We start with a nanobody that sits against maltose O-acetyltransferase from Bacteroidales, using all three CDRs and touching mostly loops.

Here is the target, possibly one domain of the enzyme: MGRNCQISWRAVIDRANPKGIHIGDNTRIALEALIIAHDYSRGTHMWCDTYIGHHCVIGGRAIILPGVTLGNHVFVGAGSVVTKSFPDNCLIAGNPARIIRTGIEISDKTQIIKSGELIKNRASVQ

And here is our starting binder: EVQLVESGGGLVQPGGSLRLSCAASGFTFSSYIMSWVRQAPGKGLEWIGRIFGAGITKYNPSLKSLVTISRDNSKNTLYLQMNSLRAEDTATYYCAREDPEANEDGPDGLDYWGQGTTVTVSS

Predicted structure:
Amino acid sequence: MGRNCQISWRAVIDRANPKGIHIGDNTRIALEALIIAHDYSRGTHMWCDTYIGHHCVIGGRAIILPGVTLGNHVFVGAGSVVTKSFPDNCLIAGNPARIIRTGIEISDKTQIIKSGELIKNRASVQ
Amino acid sequence: EVQLVESGGGLVQPGGSLRLSCAASGFTFSSYIMSWVRQAPGKGLEWIGRIFGAGITKYNPSLKSLVTISRDNSKNTLYLQMNSLRAEDTATYYCAREDPEANEDGPDGLDYWGQGTTVTVSS
């Protein structure tokens, strides 16, 4: 667990494999977010390492699937299901989560301070 | 135009060490997850590991003790340090960029590849 994290007491951080959970500094995990580091469907390889970098925000009721690695400055929209790894400095959302914005920056107070650029294809999807 | 150029390959004796470099251009290097992949003669592609912009690394468990991946974002350069090399480590080694729009993690999510640099481990 990194320094200066804000983790809701109602967030569910994997109780079956707590050593598989890695959270960086200045990261916020909101109400009812679910962070998983095990996968019973894998049999003997069910224990995973799930990483969330520094200066991240995991939105309320978001689900981070086992084995996912998120870079630094990643904002996960509320209710999202994150099924794969994502690089630094992006806003992701949806089920499955996709990049909505690139080039974002998140402050030590877990607020977006650079909005970055919107991905046009995501913005135009109706 | 995205370019990735590997260098540092060559002949090395068993038990030896080698450092490969990958010079990147045409994109914001620090914003991308980068990977190393190898292909031994007559074999399929084998993913070695990945590194995030800020330096988080993930490795193929079977190669973890052999390799260290690093990057220098100020020089747009990716590195692969290999130690205690064996004959089975003889391969062409590729630097690749991960596509953030890929549907899943793994080698199918690599959108640009270098030409490769060949490492031969032989007495």

Every structure and effect we discuss comes from prediction rather than measurement. Numbering runs sequentially along each chain, without an antibody scheme.

Keep your eye on the target stretch from Lys84 to Asp88. The binder's Ile33, in CDR1, rests on Pro87. In CDR2, Phe52 lies against target Thr69, Gly71 and Pro87, Arg50 hydrogen-bonds to Ser85, Gly53 and Ala54 offer backbone hydrogen bonds to Asp88, and Lys58 leans on Tyr51. In CDR3, Pro100, Asn103 and Asp105 hydrogen-bond to target Lys84, Arg98 and Ser85 respectively, while Glu101 forms a salt bridge with Arg122.

Each mutant is built on, and compared with, the best design so far, our reference.

## Mutant 1

G53R/E104W is predicted to be damaging. Binder Gly53 lends its backbone to target Asp88, and Glu104 only grazes target Lys84. Arginine might seem a natural partner for aspartate, but it could crowd that backbone contact. The mutant cannot be placed reliably, so we cannot blame either mutation.

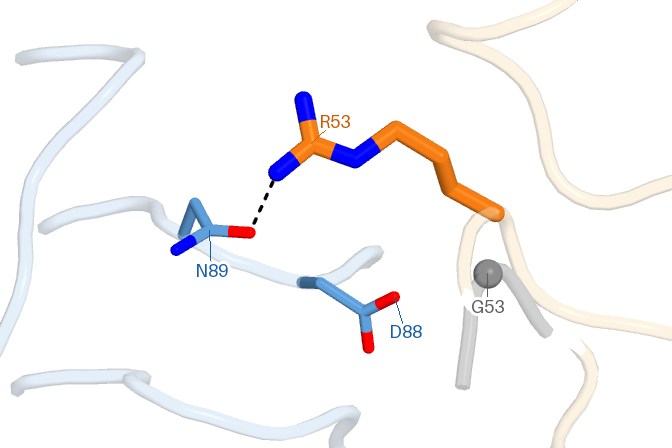
G53R beside target Asp88 and Asn89, with the old side chain gray, the new one orange and target residues blue. These views use one predicted model apiece and draw its polar contacts as dashes; the discussion ignores those that don't recur across predictions.

## Mutant 2

With F52L/E104Y, computed binding goes down. Leucine replaces the ring that spans target Thr69, Gly71 and Pro87, while tyrosine removes a charge near target Lys84. Lost packing is a plausible cause, though we have no trustworthy structure to check.

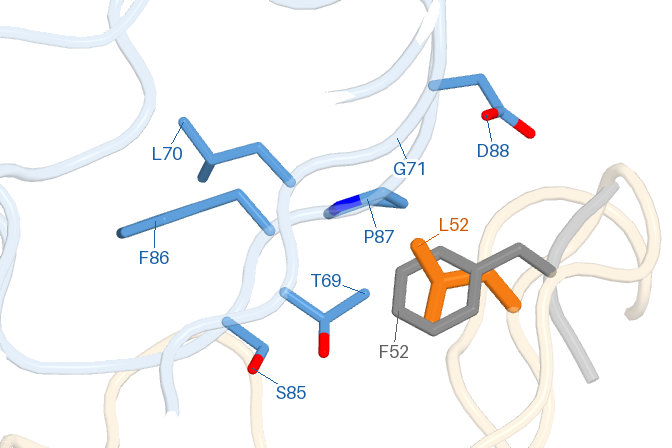
F52L among target Thr69, Gly71 and Pro87.

## Mutant 3

R50H/D105Q underperforms in silico. Both original residues hydrogen-bond to target Ser85, and Asp105 also engages its backbone. The new contacts are uncertain, but shortening one partner while lengthening and neutralizing the other may upset this network.

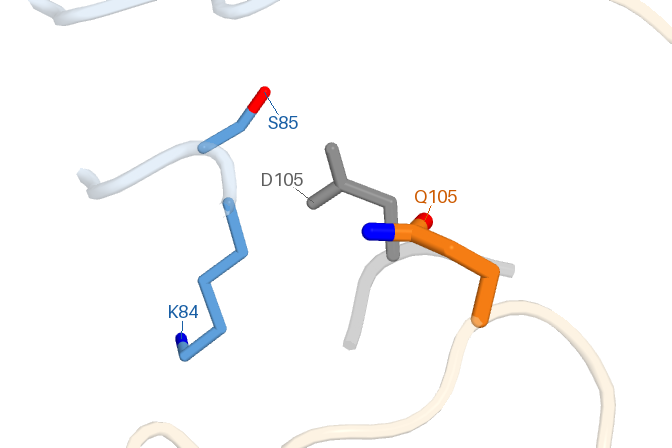
D105Q next to target Lys84 and Ser85.

## Mutant 4

A54S/D99N is favored by the calculation and becomes our reference. Binder Ser54 keeps the backbone bond to target Asp88 and brings a hydroxyl into polar surroundings. Position 99, in CDR3, makes no lasting target contact as either residue. The contacts leave this gain unexplained.

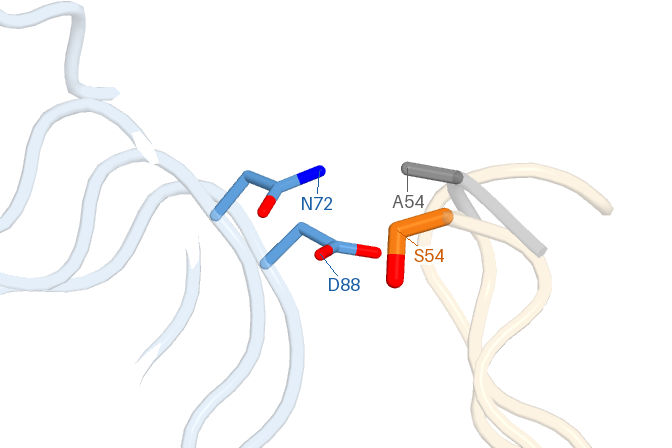
A54S near target Asn72 and Asp88.

## Mutant 5

For R50N/A102D, the modelled interface deteriorates sharply. In this reference, binder Arg50 only brushes target Ser85, and Ala102 skims target Lys84. Together the mutations make the binder more negative, but with no dependable placement the cause stays open.

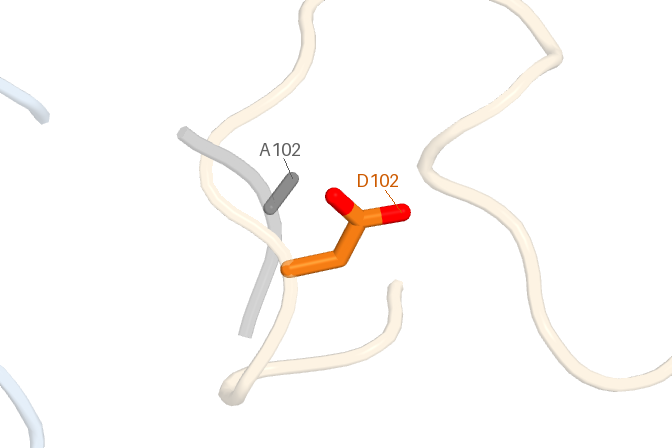
A102D, with no target residue close enough to draw.

## Mutant 6

N103S is predicted to be tolerated, with essentially no change. Binder Asn103 now has just a glancing contact with target Lys84, as does the smaller serine, so the amide seems dispensable. We keep the reference.

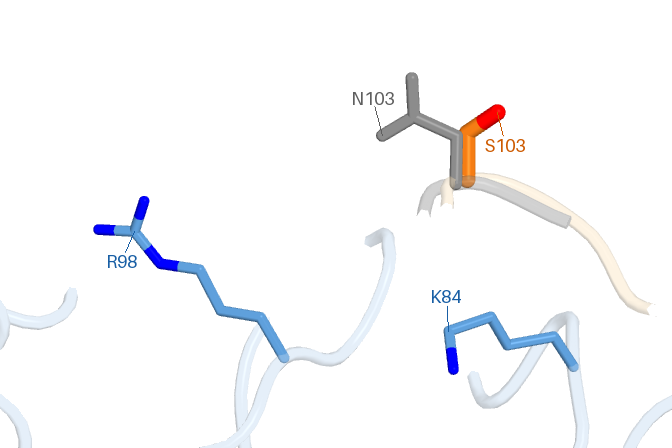
N103S near target Lys84 and Arg98.

## Mutant 7

G53H/I56L is strongly disfavored by the calculation. Binder Gly53 bonds to target Asp88 and Ile56 rests on target Thr69; where their replacements sit is unclear. Both mutants that enlarge Gly53 have lost ground, suggesting limited room, although each carries a second mutation.

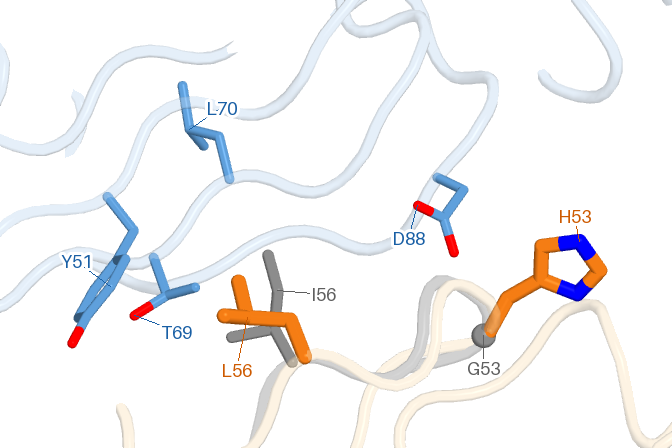
G53H/I56L with target Tyr51, Thr69, Leu70 and Asp88.

## Mutant 8

Next is R50A/F52H, and computed binding goes down. Alanine gives up a faint contact with target Ser85. Histidine touches target Thr69 and Pro87 and hydrogen-bonds to the backbones of Gly71 and Phe86. Meanwhile binder Ile33 moves from Pro87 to Ser85, and Ile56 and Pro61 pick up target Tyr51 and His45 respectively. The binder seems to shift, and notice that new hydrogen bonds do not guarantee a gain.

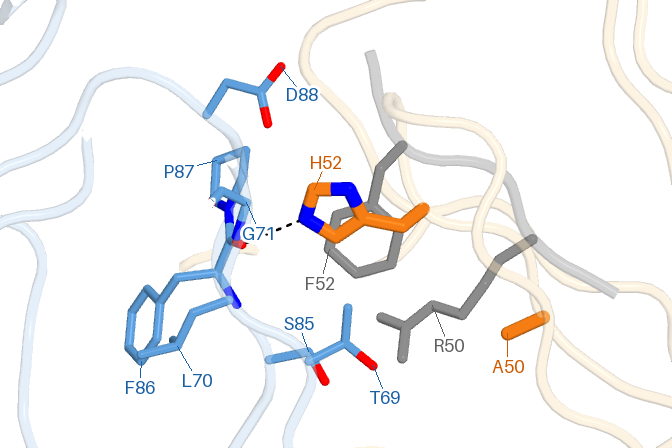
R50A/F52H with target Thr69, Gly71, Ser85, Phe86 and Pro87.

## Mutant 9

N103L outperforms the reference in silico, so we carry it forward. Leucine sits at the rim, lightly touching target Thr83 as well as Lys84. Over in CDR2, Ser54 gains a hydrogen bond to target Asn72, so the benefit may be partly indirect.

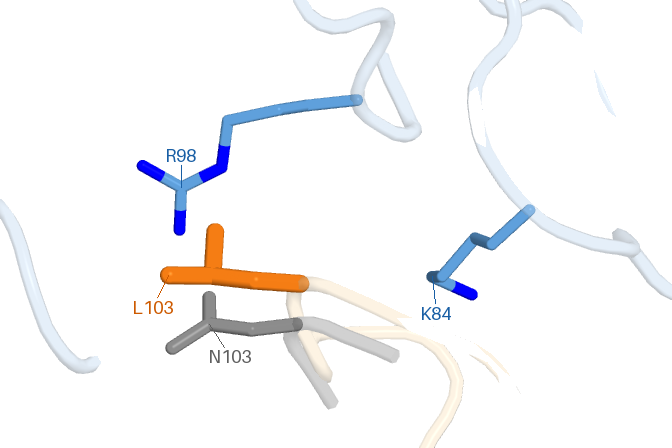
N103L near target Lys84 and Arg98.

## Mutant 10

With S31F/A102S, the modelled interface improves, and both mutations stay. Where binder Ser31 hardly reached target Pro87, phenylalanine lies against both Pro87 and Thr102. Binder position 102 still only skims target Lys84, and the Ser54 bond to target Asn72 disappears. Aromatic rings suit proline surfaces, making Phe31 the likelier contributor, though it is not tested alone.

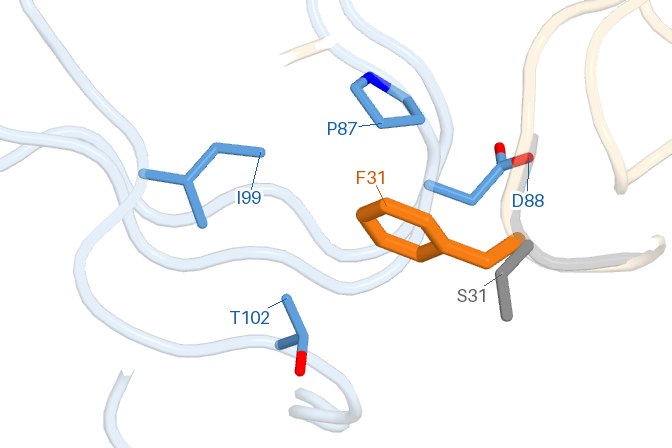
S31F with target Pro87, Asp88, Ile99 and Thr102.

## Mutant 11

F52L, now by itself, is predicted to be severely damaging. Leucine holds target Thr69 but loses Gly71 and Pro87. Binder Lys58 also stops packing against target Tyr51 and Thr69, and Pro100 leaves Pro87. New contacts with target Phe86 and the Gly67 backbone do not compensate. The broad, flat ring apparently helps seat its neighbors too.

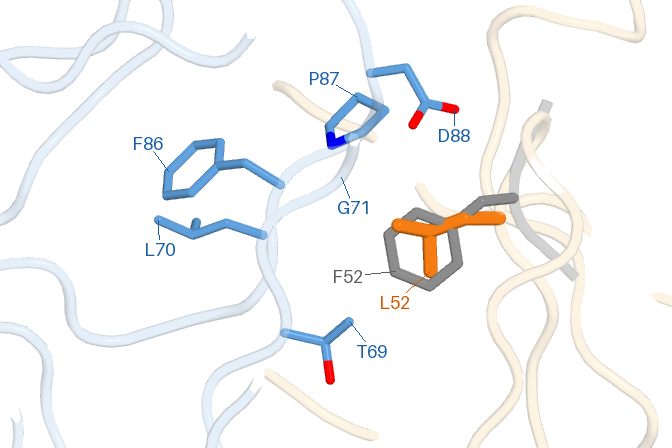
F52L facing target Thr69, Gly71 and Pro87.

## Mutant 12

E104W leaves computed binding about level, and the reference stands. Tryptophan, like glutamate, scarcely meets target Lys84, and binder Ser54 regains its bond to target Asn72 without evident benefit. This points toward G53R as the trouble in our first mutant, although the background has changed.

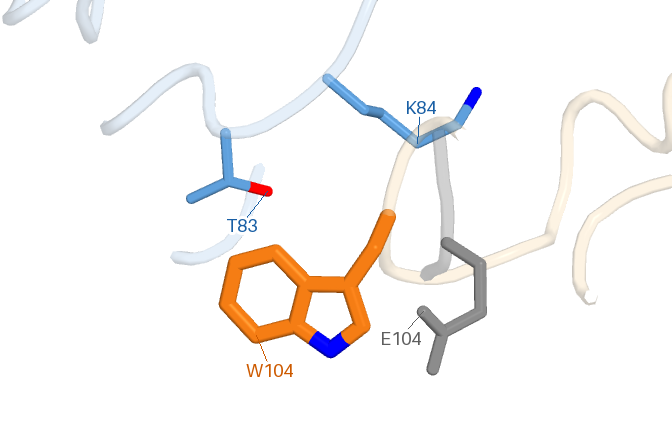
E104W beside target Thr83 and Lys84.

## Mutant 13

F52L/P100V underperforms badly in silico. Leu52 again reaches only target Thr69. Val100 keeps target Ile99 but loses proline's packing against Pro87 and its backbone bond to Lys84. Binder Lys58 and Asp105 shed packing too, while Leu103 finds target Pro96. Since F52L alone is so costly, we cannot tell what valine contributes.

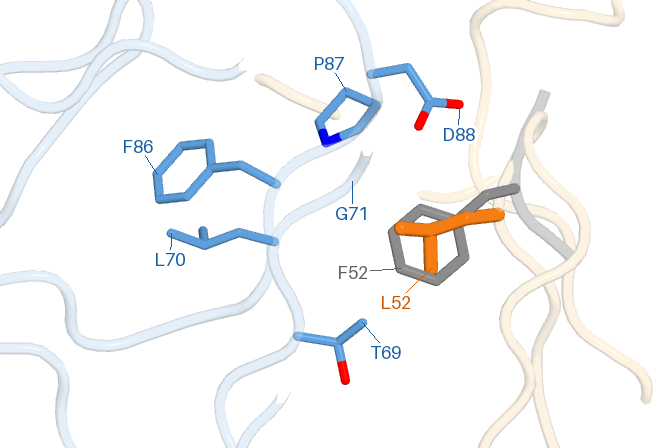
F52L in the double mutant, with target Thr69, Gly71 and Pro87.

## Mutant 14

With E98Q, computed binding goes down steeply. Binder Glu98 has no persistent target contact, and the mutant has no reliable placement, so contacts offer no explanation. Perhaps this charge at the base of CDR3 supports the loop's shape.

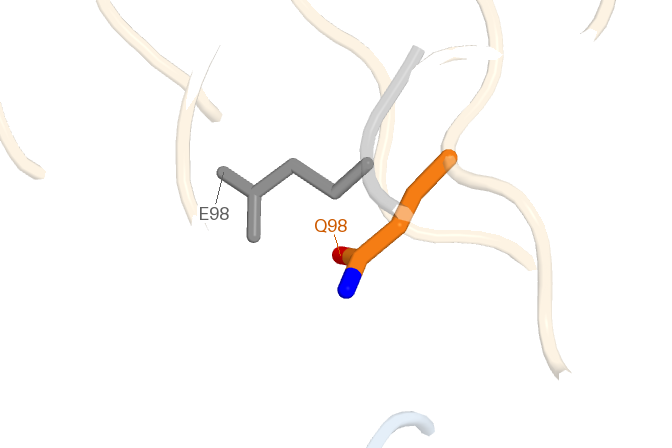
E98Q, with no target residue near enough to show.

## Mutant 15

The calculation heavily disfavors R50L. In the current reference, Arg50 hydrogen-bonds to target Ser85, which leucine's side chain cannot do. Binder Asp105 also loses packing and a hydrogen bond there. Arginine may therefore organize a small polar network around that serine.

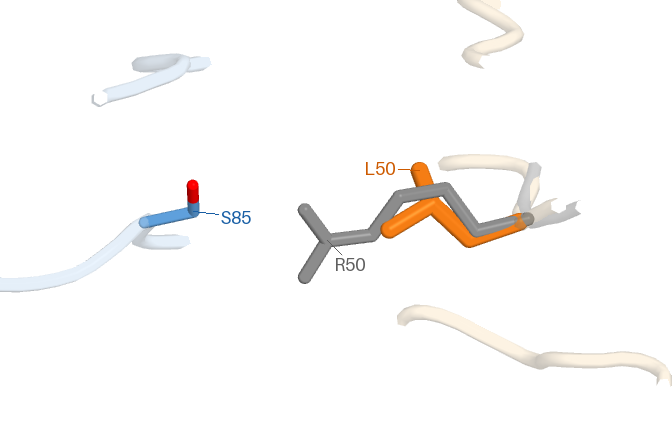
R50L beside target Ser85.

## Mutant 16

K58R is predicted to be advantageous, and we adopt it. Lysine hydrogen-bonded to target Tyr51 and lay against both Tyr51 and Thr69. Arginine keeps only the Tyr51 packing, while binder Ser54 recovers its bond to target Asn72. The flat guanidinium group may suit the aromatic ring better, though the contacts do not establish that.

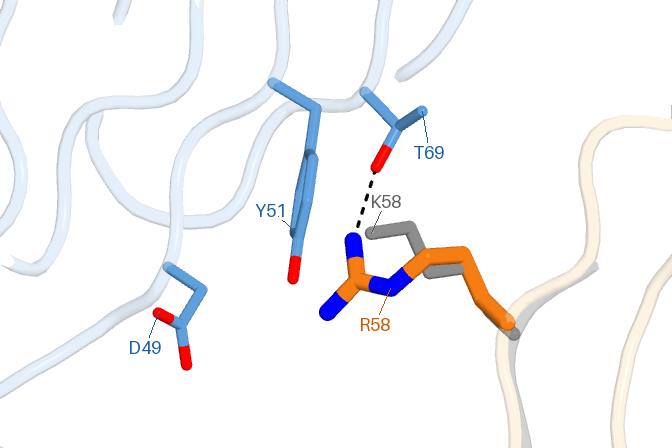
K58R with target Asp49, Tyr51 and Thr69.

## What this target wants

Our best design carries S31F/A54S/K58R/D99N/A102S/N103L and far outperforms the start in silico, with a confidently predicted interface.

Its sequence is: EVQLVESGGGLVQPGGSLRLSCAASGFTFSFYIMSWVRQAPGKGLEWIGRIFGSGITRYNPSLKSLVTISRDNSKNTLYLQMNSLRAEDTATYYCARENPESLEDGPDGLDYWGQGTTVTVSS

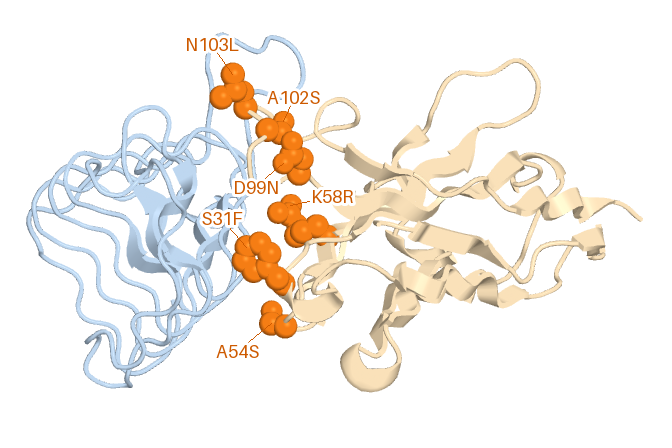
The final complex, with the target pale blue, the binder pale orange and side chains that differ from the start as orange spheres.

The predictions favor nonpolar cover for target Pro87: phenylalanine at binder position 52, joined by Ile33 and probably helped by Phe31. Around that patch they favor polar partners, with Arg50 and Asp105 at target Ser85, Gly53 and Ser54 at Asp88, and the Pro100 backbone at Lys84. Farther out, binder Glu101 pairs with target Arg122, and arginine is preferred to lysine at position 58, against target Tyr51.

The calculations leave room at the binder's rim, where position 103 prefers leucine and 104 accepts tryptophan. They argue against leucine at 50 or 52 and, less certainly, bulk at 53. They also favor keeping Glu98, even though it makes no lasting contact with the target.